The starting design was a nanobody set against an HTH LytTR-type domain-containing protein from Polaribacter. All structures and binding effects here are model predictions, and experiments might show otherwise.

Target: MLIVNDKLLRLKSEKINRIKEDEITLYSENKKENITIHINKLIYITIDGNYASFFIETGNGIKELILRNTLSNILKQIKNYPFIFRCHKSYIINSLFFDKITGNARGYSLKSNRIENKIPVSRSLHKVDLEKLLQK

Starting design: QVQLQESGGGLVQAGGSLRLSCKASGITSRFIYMTWYRQAPGKERELVALIDILGDTNTVDSVKGRFTISRDNVQNTVYLEMNNLKPEDTAVYYCNAVALSTLEPYWGQGTQVTVSS

Numbering is sequential along each chain, not by an antibody scheme. The binder's CDR3 lay across a hydrophobic patch formed by target P82, F83, F85, L125, L130 and L133. CDR1 reached target S124, H126 and D129, CDR2 formed salt bridges with target R86, and framework side chains met target K76 and K79. Each trial altered the working design, meaning the best so far.

## Trial 1: S101I

Binder S101, in CDR3, rested against target D129 and K132. The short version for S101I: predicted binding was worse. Isoleucine only grazed those residues, probably because a branched hydrocarbon suited their charged surface poorly.

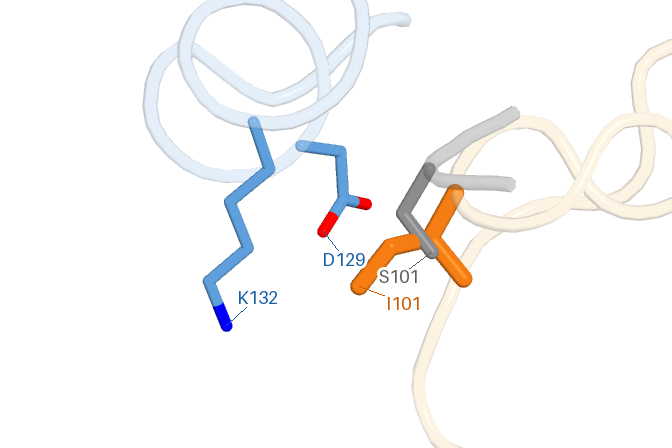
S101I beside target D129 and K132, with the old side chain gray, the new one orange and target residues blue. Only one of the repeated predictions is pictured each time, with dashes for its possible hydrogen bonds; a bond that most other predictions lack is treated as absent in the text.

## Trial 2: I32L

Binder I32, in CDR1, leaned on target F85. The takeaway for I32L was that modelled binding deteriorated. Leucine reached both F85 and P82, but binder R30, I53 and L54 lost packing with target H126, S124 and K89, respectively. Its different branching may have nudged the loops out of place.

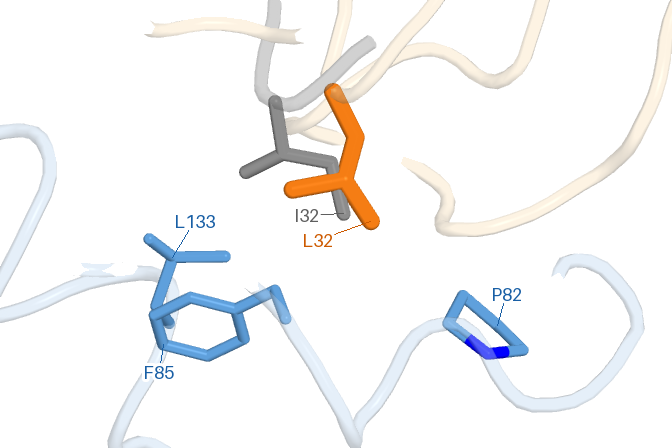
I32L with target P82, F85 and L133.

## Trial 3: S101D

Serine's spot against target D129 and K132 next went to aspartate. The binder bearing S101D was predicted to stick less well than the working design. Aspartate kept K132, without a salt bridge, and lost D129, while packing thinned around target S124 to H126. Repulsion from D129 was a plausible cause.

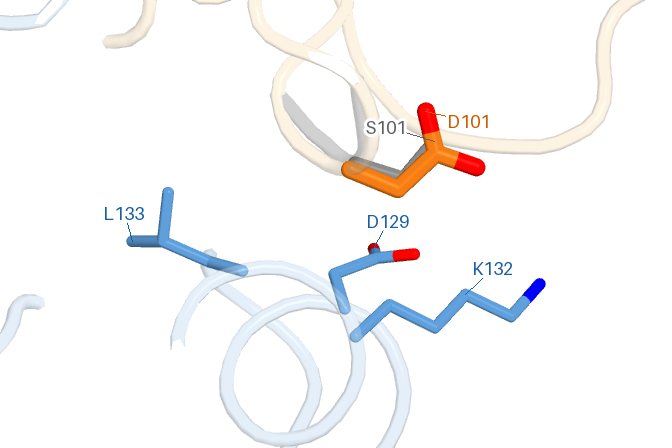
S101D with target D129, K132 and L133.

## Trial 4: Y33E

Binder Y33, in CDR1, lay along target K79 and hydrogen-bonded to its backbone. Computed binding strength for Y33E was far lower than for the working design. No reliable pose emerged. Despite the nearby lysine, a carboxylate may have been costly beside nonpolar target L75 and P82.

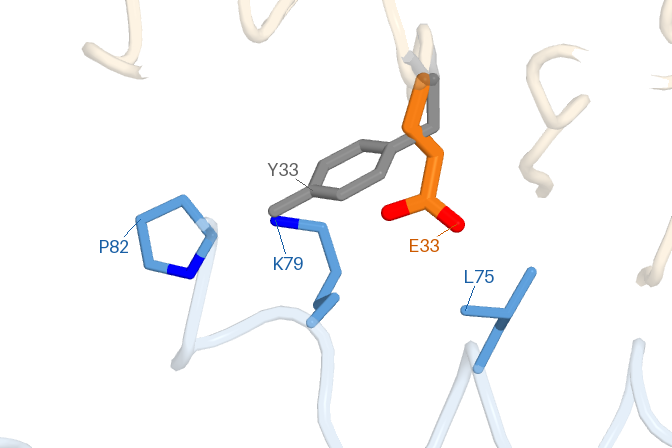
Y33E laid onto the earlier design's pose, with target L75, K79 and P82.

## Trial 5: L50M

Binder L50, in CDR2, touched target K79. L50M seemed to leave predicted affinity about where it was. Methionine met target L75 and K76 instead, apparently an even trade of nonpolar contact. The working design kept leucine.

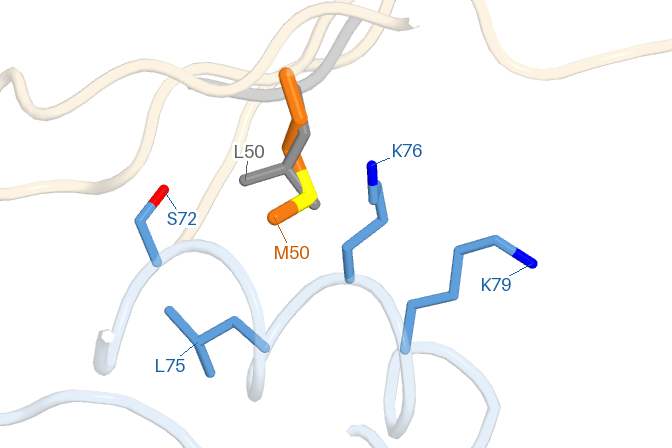
L50M with target S72, L75, K76 and K79.

## Trial 6: S29V and N58S

Binder S29, in CDR1, only brushed target D129, while N58, in CDR2, sat against target S72 and K76 and hydrogen-bonded to the latter. Together, S29V and N58S sharply decreased predicted affinity. The complex could not be placed with confidence. Serine may have been too short to replace asparagine, but neither change was tested alone.

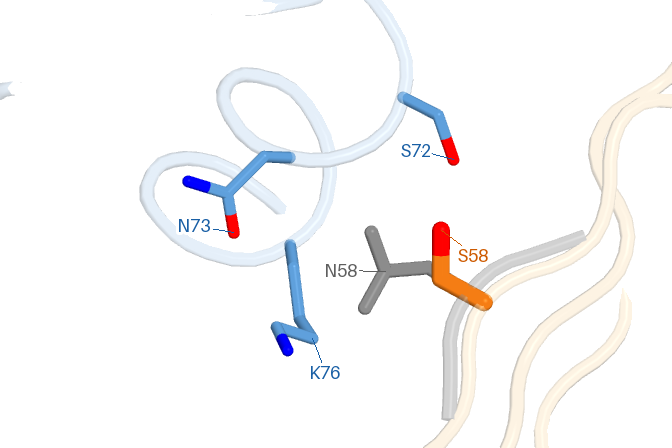
N58S laid onto the earlier design's pose, with target S72, N73 and K76.

## Trial 7: L54K and N96Y

Binder L54, in CDR2, nestled against target R86, H88 and K89, and N96, at the base of CDR3, hydrogen-bonded to target K79. The short version for L54K with N96Y: much worse predicted binding. The pose became uncertain. Lysine could have been repelled by its basic neighbors, or tyrosine could have crowded K79.

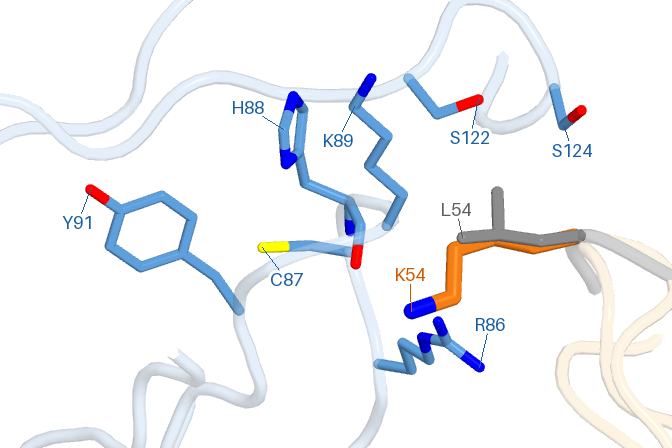
L54K laid onto the earlier design's pose, with target R86, H88, K89 and their neighbors.

## Trial 8: T57K

Binder T57, in CDR2, hydrogen-bonded through its backbone to target S72. The takeaway for T57K was that modelled binding held roughly steady. Lysine scarcely met S72, suggesting that neither the bond nor the side chain mattered much. Threonine stayed.

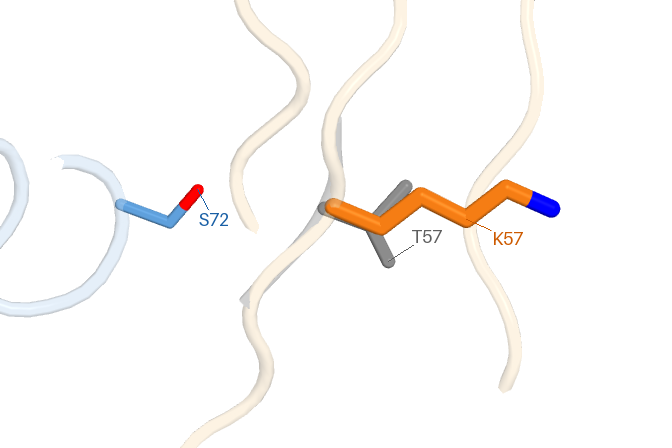
T57K with target S72.

## Trial 9: R30Y

Binder R30, in CDR1, hydrogen-bonded to the backbone of target S124 and, through its own backbone, to D129. It also lay against and bonded to target H126. The binder bearing R30Y was predicted to stick far less well than the working design. Tyrosine kept only the H126 interactions, and binder L100 lost target L125 and L130. A rigid ring probably could not follow this loop as a flexible polar chain did.

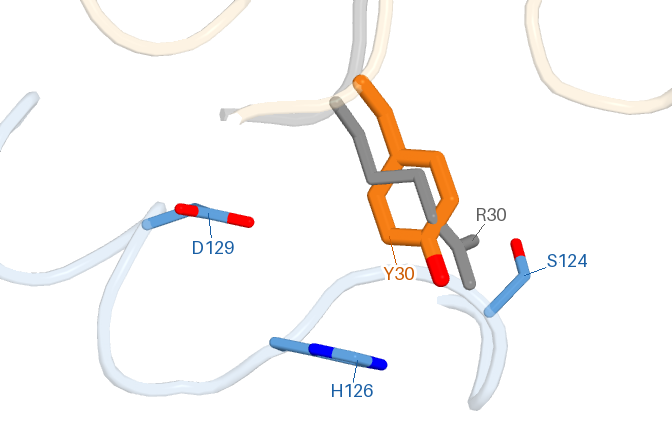
R30Y with target S124, H126 and D129.

## Trial 10: L100W

Binder L100, in CDR3, sat among target F85, L125, D129 and L130. Computed binding strength for L100W fell far below that of the working design. Tryptophan kept those partners and added L133, and binder R30 gained a salt bridge to target D129. However, binder I53, L54 and S101 all lost contacts, so the large ring may have wedged the surfaces apart.

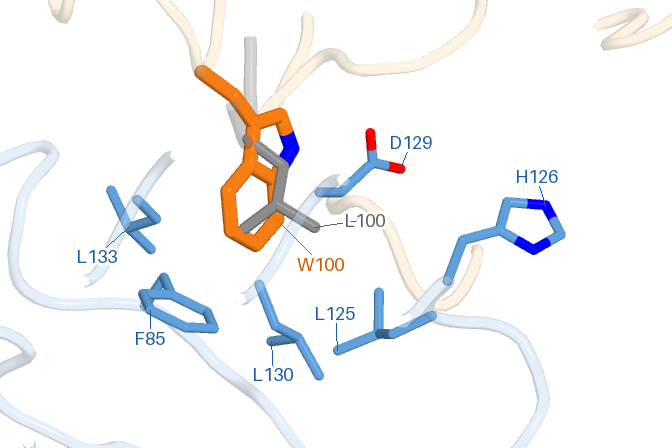
L100W with target F85, L125, H126, D129, L130 and L133.

## Trial 11: I32D and N58D

Binder I32 touched target F85, and N58 met target S72 and K76. I32D with N58D appeared to leave predicted affinity much lower. No trustworthy pose resulted. Putting charge against the F85 ring was a likely cost, although the two effects could not be separated.

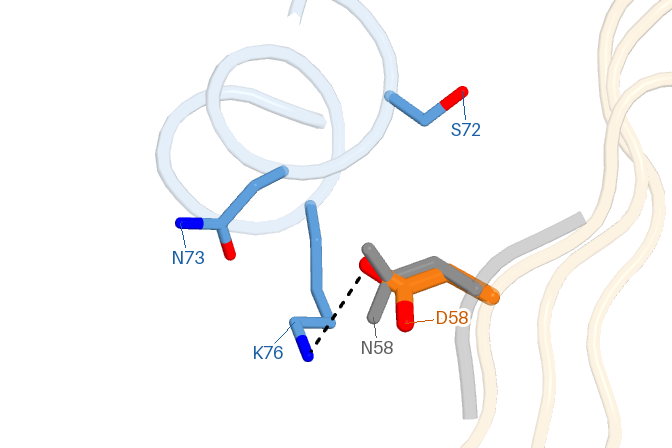
N58D with target S72, N73 and K76.

## Trial 12: I32V

Binder I32, against target F85, was next trimmed by a methyl group. The I32V change increased predicted affinity and entered the working design. Valine still touched F85. Binder D61 gained a salt bridge to target K31, and binder V98 replaced L103 against target P82. Given the leucine result, a compact, beta-branched side chain seemed to let the binder settle better.

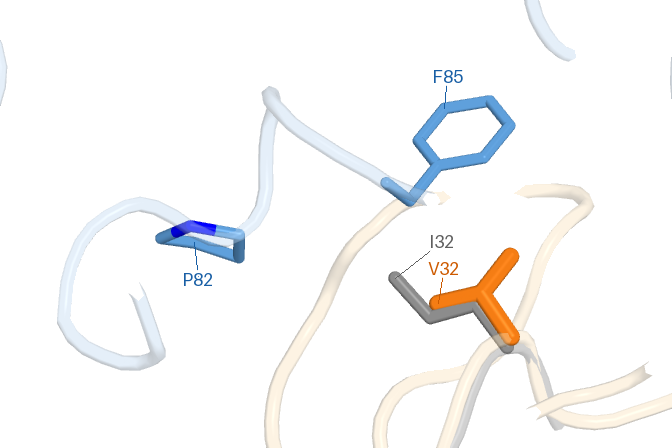
I32V with target P82 and F85.

## Trial 13: L103S

Binder L103, in CDR3, covered target F83, F85 and L133. The short version for L103S: far worse predicted binding. The model found no dependable pose. Small, polar serine presumably left the hydrophobic patch uncovered, removing an anchor.

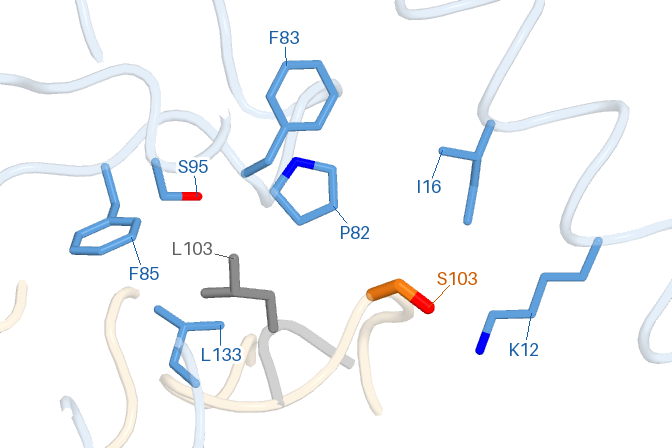
L103S laid onto the earlier design's pose, with target P82, F83, F85, L133 and their neighbors.

## Trial 14: R30Q and P105I

Binder R30 engaged target S124, H126 and D129, while P105, in CDR3, had no lasting target contact. The takeaway for R30Q with P105I was that modelled binding improved, and both were carried forward. Glutamine bonded to the backbones of S124 and H126, lay against L125 and H126, and kept the backbone bond to D129. Isoleucine reached target P82, which binder L103 also regained, and binder Y33 bonded to the backbone of target I84. Better polar fit, added hydrophobic cover or both could have been responsible.

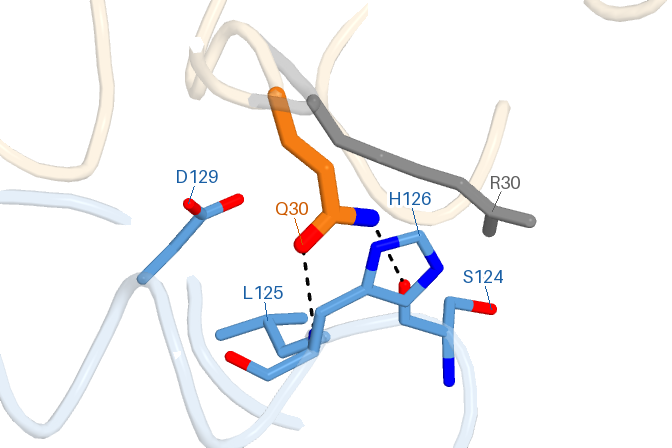
R30Q with target S124, L125, H126 and D129.

## Trial 15: V32A and L103F

Binder V32 touched target F85, and L103 covered target P82, F83, F85 and L133. The binder bearing V32A and L103F was predicted to stick much less well than the working design. Alanine hardly reached F85, and phenylalanine left it while gaining target K12 and I16. Binder Y33 lost F85 too. Uncovering that ring was a plausible cause, though neither change could be singled out.

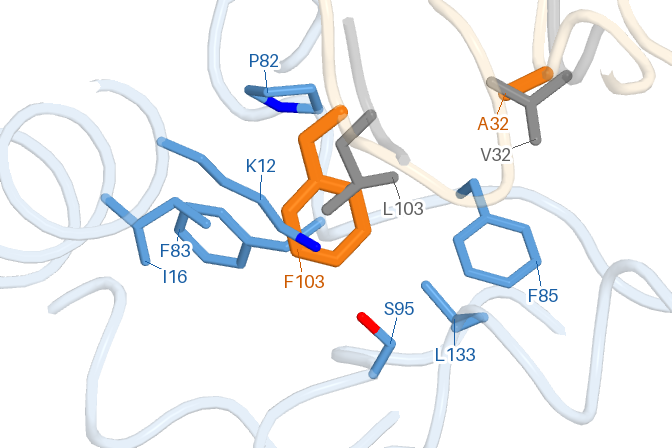
L103F and V32A with target P82, F83, F85, L133 and their neighbors.

## Trial 16: Y33L

Binder Y33 now lay against target L75, K79 and F85 and bonded to the I84 backbone. Computed binding strength for Y33L was higher than for the working design, and the change was kept. Leucine made no persistent target contact. Binder L47 gained target K79, but binder T57 and N96 lost hydrogen bonds and L103 lost target P82. The contacts did not explain the gain. Given the glutamate result, the site perhaps preferred a modest nonpolar side chain.

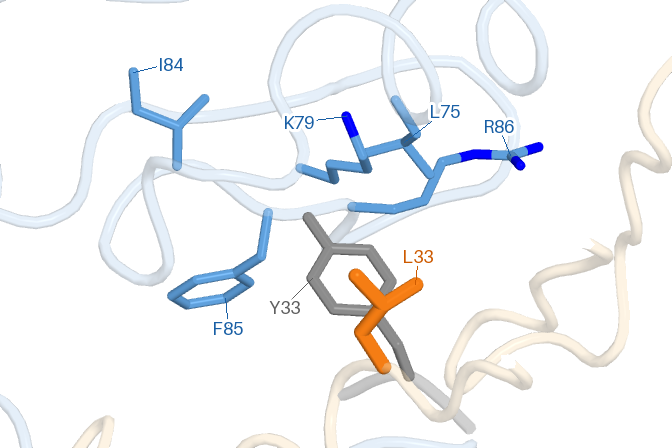
Y33L with target L75, K79, I84, F85 and R86.

## The final design

The best design carried R30Q, I32V, Y33L and P105I. Its predicted binding was far better than at the start, and its interface was modelled with confidence.

Final design: QVQLQESGGGLVQAGGSLRLSCKASGITSQFVLMTWYRQAPGKERELVALIDILGDTNTVDSVKGRFTISRDNVQNTVYLEMNNLKPEDTAVYYCNAVALSTLEIYWGQGTQVTVSS

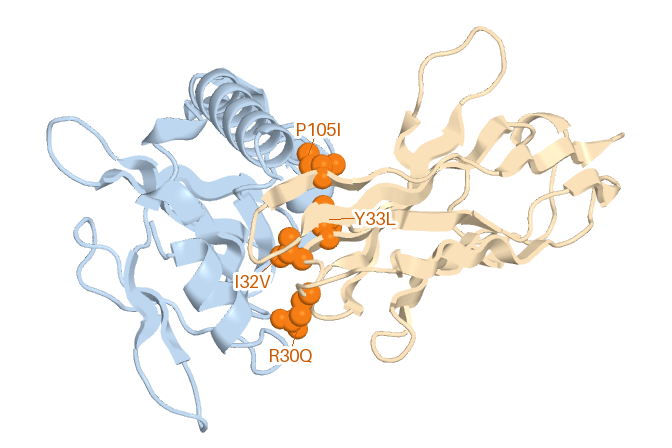
The final complex, with the target pale blue, the binder pale orange and side chains that differ from the start as orange spheres.

## What this target wants

The predictions favored medium-sized aliphatic side chains over the hydrophobic patch around target F85: valine at binder position 32 and leucine at 100 and 103. Isoleucine at 105 extended this cover to target P82, though it arrived together with glutamine at 30. Binder position 30 appeared to need a flexible polar side chain able to bond to the target backbone near S124. Position 101 did best with small, neutral serine, and 33 with leucine.

In CDR2, binder D52 and D56 kept their salt bridges to target R86 but were never varied. Binder L54 and N58 also stayed at the interface and were altered only in paired trials, so their importance remained uncertain. Positions 50 and 57 tolerated the substitutions tried.

The predictions argued against acidic residues at binder positions 33 and 101, bulky rings at 30 and 100, and a small polar residue at 103. They favored side chains that fitted without displacing their neighbors over those that simply touched more of the target.